# Covering a greasy strand face with polar edges: a binder for the nitrite reductase small subunit

The target is the small subunit of a bacterial NAD(P)H nitrite reductase, part of an enzyme that reduces nitrite to ammonia. The chosen site poses a mixed chemical problem. Its middle is a strand surface with exposed aliphatic and aromatic side chains, which a binder must cover to shield from water. Around that lie loops rich in proline and alanine, unpaired backbone groups that can take hydrogen bonds, and acidic side chains. A purely greasy binder would neglect the rim, and a purely charged one would neglect the middle.

Target sequence: MTEWKPICRVDDIPVLGSRRVARPQGLDVAIFRNDSGGVFALLDRCPHKGGPLSQGIVFGTHVACPMHNWTIGLCDGQAAAPDEGCTPKFAVKVEDGVVLLDAQELATVATDLTRPVAGPARRVSVA

Starting binder sequence: GEEEDEDDERRRRRRENNIRIFKSALKLLRRADPSLRRQIERLERMFMKNPDDPPMMRYLYRLHRRLRGMSRLDRQ

Backbone model:
């Protein structure tokens, strides 16, 4: 059974913006809201060089990192072409205007700061 | 050859992404502060001349951030 943790109201998240969630242990989580009612959550860390996605510009189902303009998919945390890489996504649920996150993901994802958690792909692509 | 074509495609996609980012930011700015209309129109003209200009993108992010505000939720 998934344990859902209430975080904030949807109205607390700026339209086309985000709200950062601090955790007792681990990197911050960014909660995004687009202009069509979507609510999304990613680790607050761009896969490029760790830029703060929570300070990025939201458009459609993507957010642009303010450091180097990498575009990251809000649904899957993956960098859009031509860039490659990913950052962890967090499951989001909205009930009665309240944003809820998966408590187990909050306790485990990117909470071991000695491990890599996001980054560009290093694989050589074969055409 | 193929290497140059792939580099051209990467530049094109970055440019397309930058244009999408810029238009979204301008949409929010127009809604948030109508008094910035002339400044926004100037930014749009300047941006469309060079949509991958890093100083212009930094300025856009600073302006967007100022109007939007950022806050941090406490742990729950």
């Amino acid at each position: 059974m998934t344990e859902w943790k209430p975080i904030c109201r949807v109205d607390d998240i700026p339209v086309l913006g985000s709200r950062r969630v601090a955790r007792p242990q681990g990197l911050d989580v960014a909660i995004f809201r687009n202009d069509s009612g979507g609510v999304f959550a990613l680790l607050d860390r761009c896969p490029h060089k760790g830029g703060p996605l929570s300070q990025g510009i939201v458009f459609g189902t993507h957010v642009a990192c303010p450091m180097h303009n990498w575009t990251i998919g809000l649904c899957d945390g993956q960098a859009a072409a031509p860039d490659e890489g990913c950052t962890p996504k967090f499951a989001v649920k909205v009930e009665d205007g309240v944003v809820l996150l998966d408590a187990q993901e909050l306790a485990t994802v990117a909470t071991d700061l000695t491990r890599p958690v996001a980054g560009p792909a290093r694989r050589v692509s074969v055409a | 050859g193929e290497e140059e074509d792939e580099d051209d495609e990467r530049r094109r996609r970055r440019r397309e992404n930058n244009i999408r980012i810029f238009k979204s930011a301008l949409k929010l700015l127009r809604r948030a502060d109508p008094s910035l209309r002339r400044q926004i129109e100037r930014l749009e003209r300047m941006f469309m001349k060079n949509p991958d200009d890093p100083p212009m993108m930094r300025y856009l992010y600073r302006l967007h951030r100022r109007l939007r505000g950022m806050s941090r939720l406490d742990r729950q």

The binder is a 76-residue helical minibinder. In its modelled pose, helix 1 and helix 3 lie over the target's I57, F59 and A64, while helix 1 also reaches A81 and P82 on one side and D35 on another. Every structure and every binding outcome described here is computed; none has been measured. The "reference" is the running best design, and each mutant is compared with it.

## Helix 1 across the strands and the A81–P82 loop

Benchmarked against the reference, the L28E mutant is predicted to rank about equally for binding, so the reference stays. L28 sits on helix 1, lightly touching the target's V15 and L16. E28 keeps only a slight contact with L16. Leucine's contact was already small, which may be why exchanging it for a charged side chain costs little.

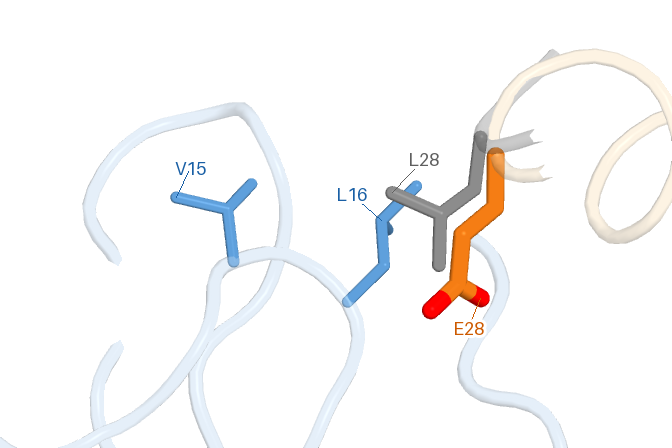
L28E on the binder, with the target's V15 and L16; the old side chain is gray, the new one orange and the target's residues blue. Dashes in these pictures mark polar contacts in a single prediction; a bond that most other predictions lack is treated as absent in the text.

The binder bearing R20F is predicted to stick to the target worse than the reference, which is kept. R20, on helix 1, lies against the target's F59. The mutant's interface is not modelled confidently enough to show where F20 goes. An aromatic partner for F59 looks attractive on paper, but phenylalanine gives up arginine's charge and its long, flexible chain, a plausible reason for the loss.

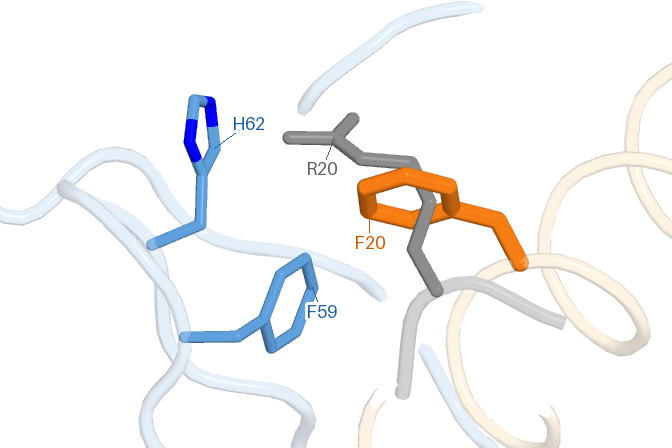
R20F on the binder, with the target's F59 and H62.

The S24V mutation is predicted to be neutral with respect to affinity for the target, and the reference is unchanged. S24, also on helix 1, hydrogen-bonds to the backbone of the target's V58 and rests on F59. Valine's side chain cannot make that hydrogen bond. Its added hydrophobic surface may compensate, but the mutant's pose is too uncertain to confirm this.

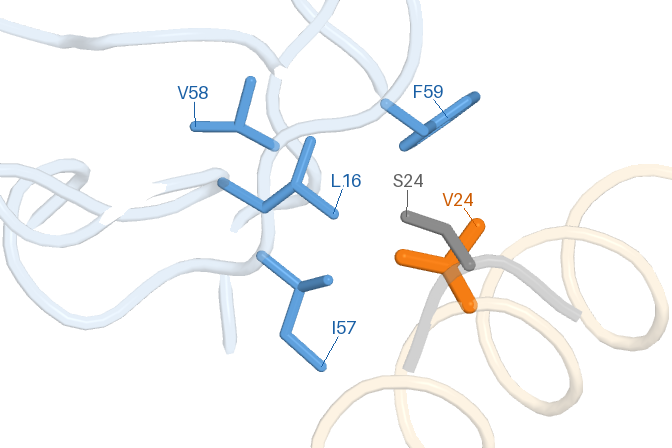
S24V on the binder, with the target's L16, I57, V58 and F59.

Benchmarked against the reference, the N17S mutant is predicted to rank lower for binding and is not carried forward. N17 sits on helix 1 where it meets the alanine–proline loop, and its side chain hydrogen-bonds to the backbone of the target's A81. Serine is also polar but shorter, so it may fail to reach the same partner. No reliable pose of S17 is available to check.

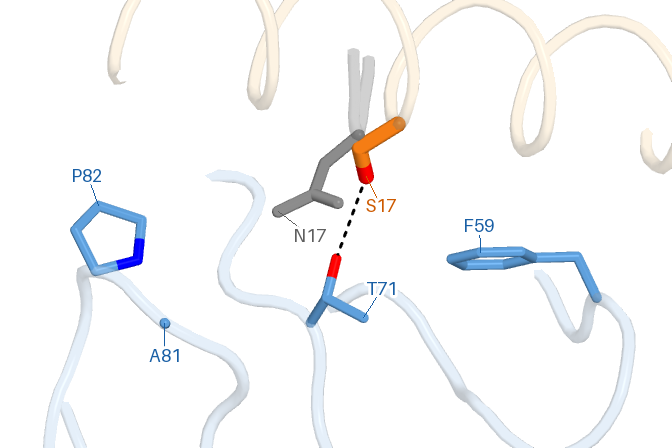
N17S on the binder, with the target's F59, T71, A81 and P82.

## Helix 1, L60 and the C-terminal loop

The binder bearing A25Y and R72K together is predicted to stick to the target worse than the reference, which stays. A25 is a small helix 1 residue set against the target's I57; R72, in the C-terminal loop, has no lasting target contact. Tyrosine's bulk may not fit where alanine did, but the two mutations came together and the mutant's pose is unclear, so neither can be blamed outright.

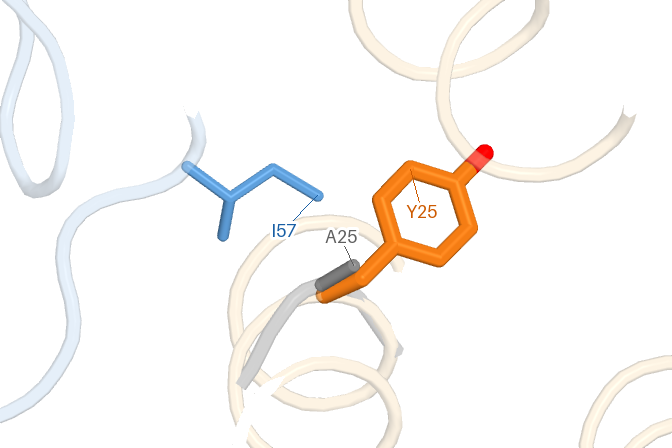
A25Y on the binder, with the target's I57.

The K27A mutation is predicted to be neutral with respect to affinity for the target, and the reference stands. K27, on helix 1, forms a salt bridge with the target's D35, and alanine has no charge with which to keep it. The even result suggests that this surface ion pair adds little net binding, perhaps because both charges are also well served by water.

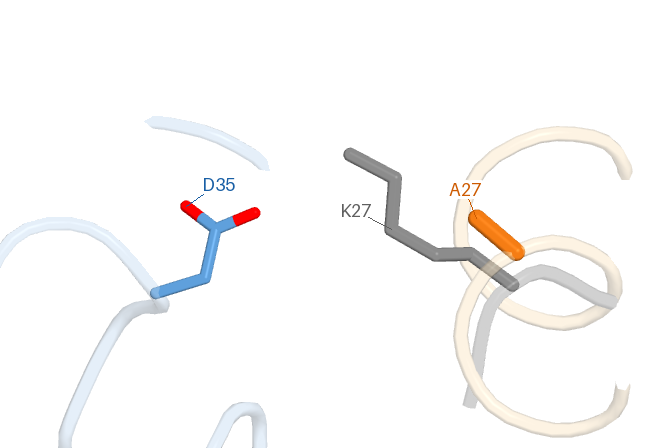
K27A on the binder, with the target's D35.

Benchmarked against the reference, the L73Y mutant is predicted to rank about equally for binding, leaving the reference in place. L73 lies in the C-terminal loop, against the target's R19. Tyrosine could offer an aromatic ring to that arginine, but its placement is not predicted with confidence, so the contacts do not explain the result.

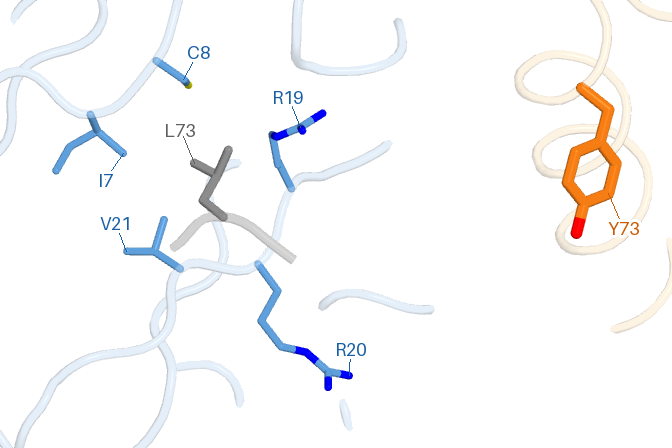
L73Y laid onto the earlier design's pose, with the target's I7, C8, R19, R20 and V21.

The binder bearing L60R is predicted to stick to the target worse than the reference, which is retained. L60, on helix 3, covers the target's I57 with a purely hydrocarbon side chain. Arginine brings a positive charge to this greasy patch, and the cost of burying charge is a likely reason for the loss, although R60 has no dependable modelled position.

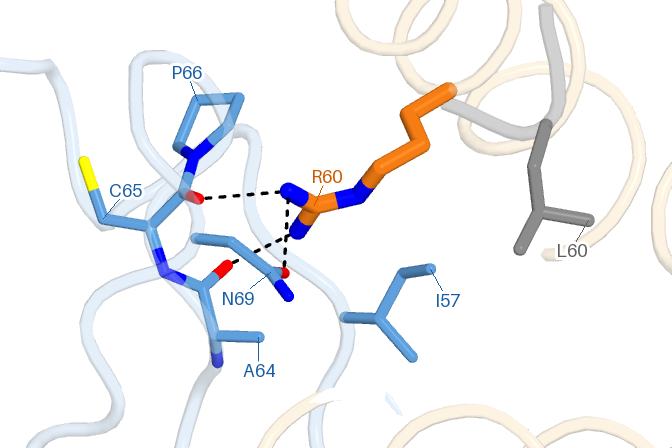
L60R on the binder, with the target's I57, A64, C65, P66 and N69.

## The middle of helix 1 and its flanks

The I21M mutation is predicted to enhance affinity for the target, and this mutant becomes the reference. I21 sits mid-helix 1 over the target's I57, F59 and A64, and M21 touches the same three residues. Elsewhere, N17 now also rests on T71, and Y61 hydrogen-bonds to the backbone of A64. Methionine's longer, more flexible chain may suit this uneven hydrophobic surface better.

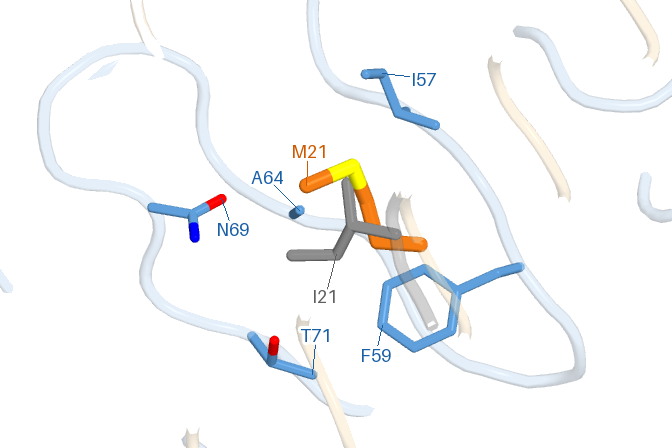
I21M on the binder, with the target's I57, F59, A64, N69 and T71.

Benchmarked against the reference, the A25I mutant is predicted to rank far lower for binding, so M21 is carried on without it. A25 again starts against the target's I57. Isoleucine matches I57 in greasiness but is much larger than alanine, and a lack of room is the simplest inference. The mutant's own pose is too uncertain to show how the helix responds.

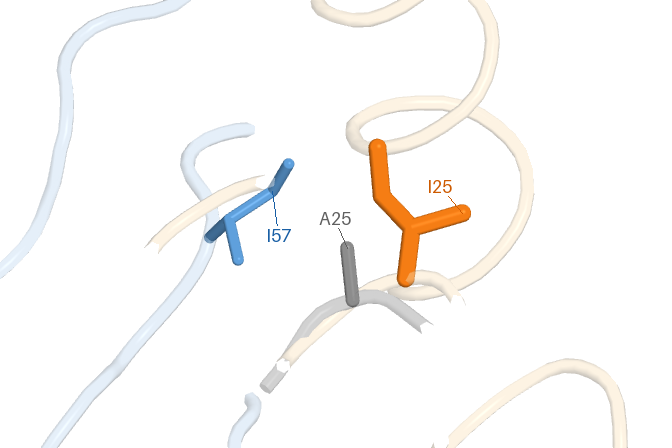
A25I laid onto the earlier design's pose, with the target's I57.

The binder bearing N17K and M48E is predicted to stick to the target far worse than the reference, which remains. N17 rests on the target's T71 and hydrogen-bonds to the backbone of A81; M48, on helix 2, has no steady target contact. Lysine replaces a compact amide with a long, charged chain, which may not suit this spot. The model gives no trustworthy new contacts, and M48E's share is unknown.

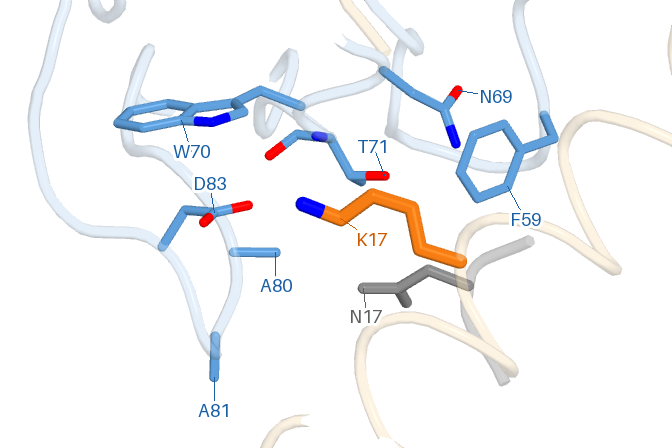
N17K laid onto the earlier design's pose, with the target's F59, N69, W70, T71, A80, A81 and D83.

The paired R10E and R20I mutations are predicted to reduce affinity for the target, and the reference holds. Both residues are on helix 1, and both replacements keep their old neighbors: E10 stays on the target's P82 and I20 on F59. The changes appear nearby. N17 loses T71 and its hydrogen bond to the backbone of A81, and M21 loses A64, while K27 gains contact with L16. Losing N17's contacts may account for the drop, but the pair cannot be separated.

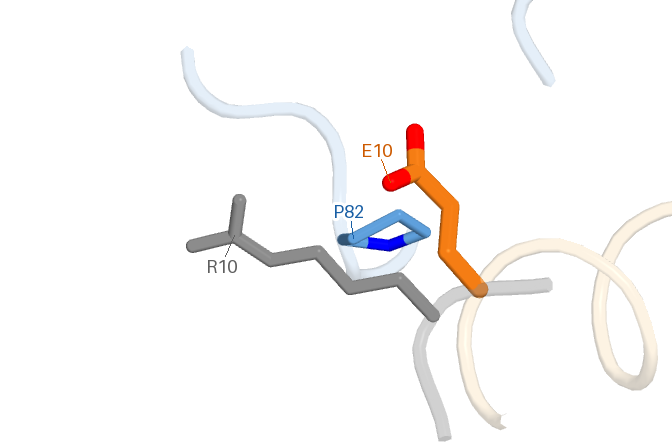
R10E on the binder, with the target's P82.

Benchmarked against the reference, the K27R mutant is predicted to rank about equally for binding, and the reference is kept. R27 preserves the positive charge and the salt bridge with the target's D35. R13 also gains contact with P82, and R68 a hydrogen bond to the backbone of V15, without a predicted benefit. With K27A also neutral, the ion pair seems to tolerate change.

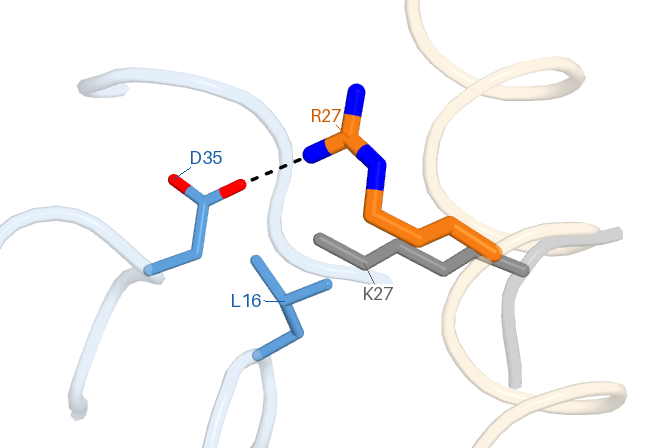
K27R on the binder, with the target's L16 and D35.

## The acidic corner, Y61 and residue 75

The binder bearing R14M is predicted to stick to the target worse than the reference, which stays. R14, on helix 1, lies on the target's P82 and pairs with D83. Methionine could still cover a proline but cannot form a salt bridge, so the lost charge is the likely reason. Where M14 settles is not clear from the model.

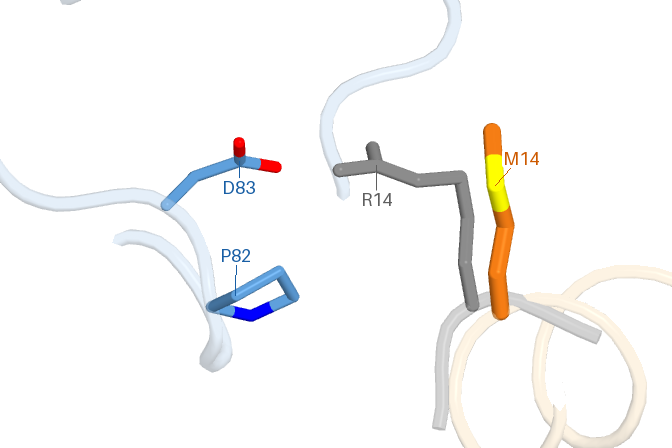
R14M on the binder, with the target's P82 and D83.

The R75Y mutation is predicted to enhance affinity for the target, and this mutant becomes the reference. R75 is in the C-terminal loop and has no lasting target contact. Y75 makes a slight one with the target's R19 and R20. Removing a positive charge near two arginines may help, but so light a contact is thin evidence.

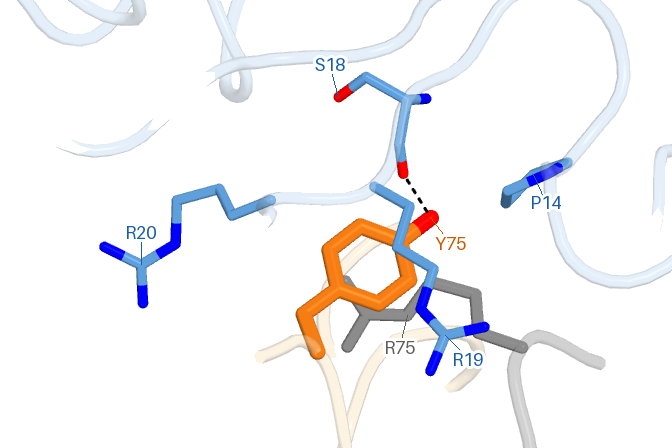
R75Y with the old binder laid onto the new pose, and the target's P14, S18, R19 and R20.

Benchmarked against the reference, the Y61H mutant is predicted to rank about equally for binding, so Y61 stays. On helix 3, Y61 covers the target's I57 and P66 and hydrogen-bonds to N69 and to the backbone of C65. H61 loses the C65 bond but keeps N69, I57 and P66 and adds A64. Histidine is likewise aromatic and polar, which may be why the exchange is even.

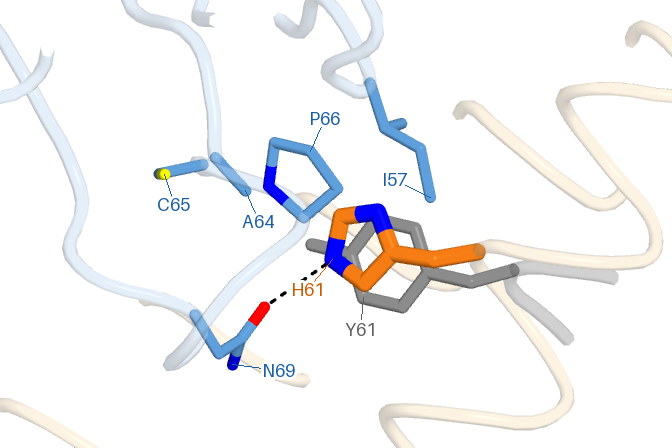
Y61H on the binder, with the target's I57, A64, C65, P66 and N69.

The binder bearing R10Q and R14L is predicted to stick to the target far worse than the reference, which is unchanged. Q10 and L14 both remain on the target's P82, but the salt bridge from R14 to D83 is gone. N17 also loses T71 and the backbone of A81, and L28 loses L16, while K27 gains L16. R14M alone also ranked lower, so the missing charge at 14 probably contributes; what R10Q adds is unresolved.

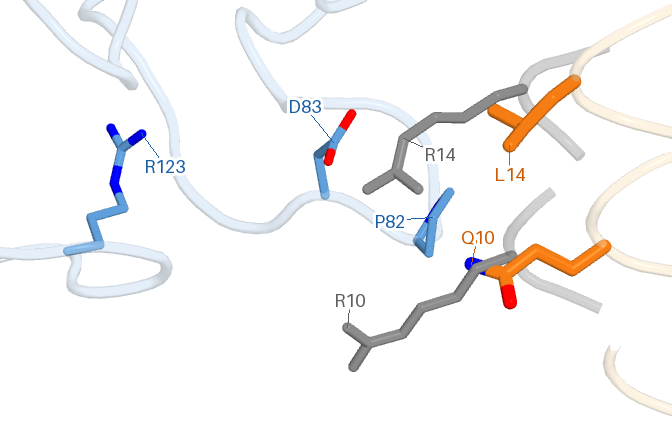
R14L and R10Q on the binder, with the target's P82, D83 and R123.

## The L16 contact and the helix 3 tail

The L28I mutation is predicted to enhance affinity for the target, and I28 enters the reference. L28 lies against the target's L16 on helix 1, and I28 does the same. The two side chains have equal size and similar greasiness, so the listed contacts do not explain the gain; a subtle difference in shape is only a possibility.

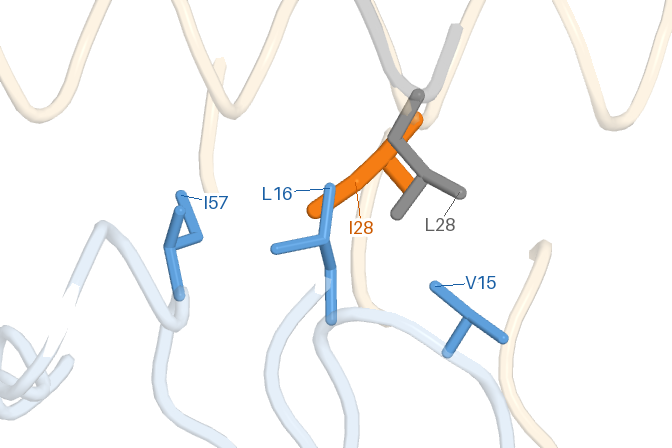
L28I on the binder, with the target's V15, L16 and I57.

Benchmarked against the reference, the mutant carrying L67V and Y75R is predicted to rank higher for binding and becomes the reference. L67 is on helix 3 and residue 75 is in the C-terminal loop; neither has a steady target contact before or after. The only listed gain is a hydrogen bond from H64 to the backbone of the target's Q55. That may help, but the contacts do not show which mutation matters.

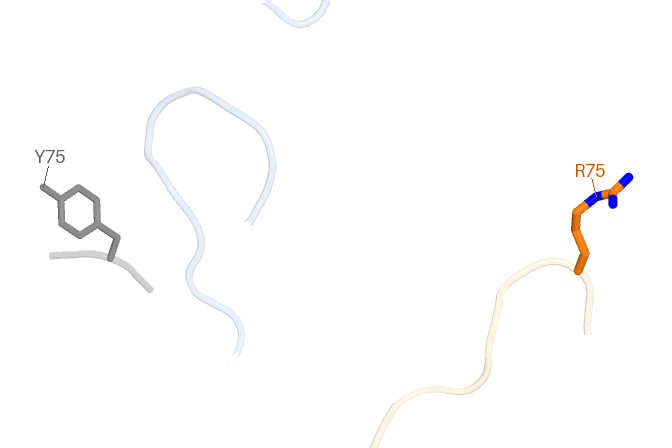
Y75R with the old binder laid onto the new pose; no target residue is close enough to be drawn.

This last mutant is the overall best design. It differs from the start by I21M, L28I and L67V, with arginine restored at 75, and is predicted to bind far better than the starting design.

Final binder sequence: GEEEDEDDERRRRRRENNIRMFKSALKILRRADPSLRRQIERLERMFMKNPDDPPMMRYLYRLHRRVRGMSRLDRQ

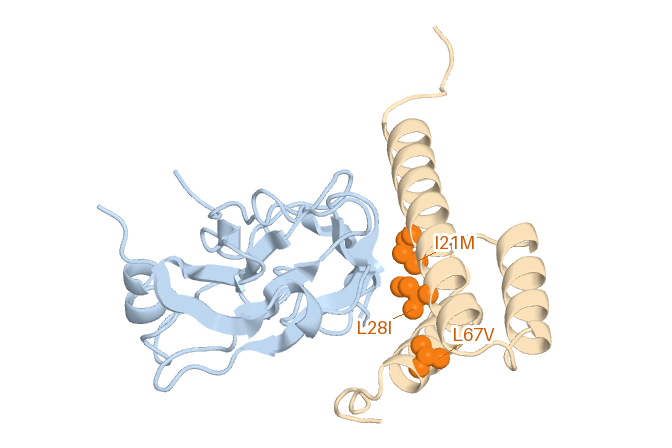
The whole final complex, with the target pale blue, the binder pale orange and the side chains that differ from the start as orange spheres.

## What this target wants from a binder

The final interface is modelled with confidence, and the predictions favor a division of labor. Over the target's I57 and F59, they favor hydrocarbon side chains: methionine at 21 and leucine at 60, where arginine ranks lower. Position 25 should stay small. Isoleucine there ranks far lower, and tyrosine also ranks lower, though it was tried alongside R72K.

At the A81–D83 loop, the predictions favor asparagine at 17, touching T71 and hydrogen-bonding to the backbone of A81. Serine ranks lower, and lysine far lower in company with M48E. Arginine at 14 suits P82 and D83 together; methionine ranks lower, and leucine far lower when paired with R10Q. Arginine at 10 is retained, but its own value was never isolated. Arginine at 20 is also the safer choice against F59: phenylalanine ranks lower, as does isoleucine alongside R10E.

Other positions are more forgiving. Position 27 tolerates lysine, arginine or alanine, so the ion pair with D35 looks optional. Valine at 24 and histidine at 61 rank about level with the serine and tyrosine they replace. At 28, isoleucine beats leucine against L16, while glutamate matched leucine in the starting design. Position 73 accepts tyrosine as readily as leucine. Position 75 remains unsettled, because tyrosine helped in one background and arginine returned within a better-ranked pair.

The things to avoid, on these predictions, are bulk at 25, charge at 60, and trading the polar groups at 14 and 17 for side chains that cannot keep their partners. A greasy residue that still touches P82 does not make up for losing the pairing with D83.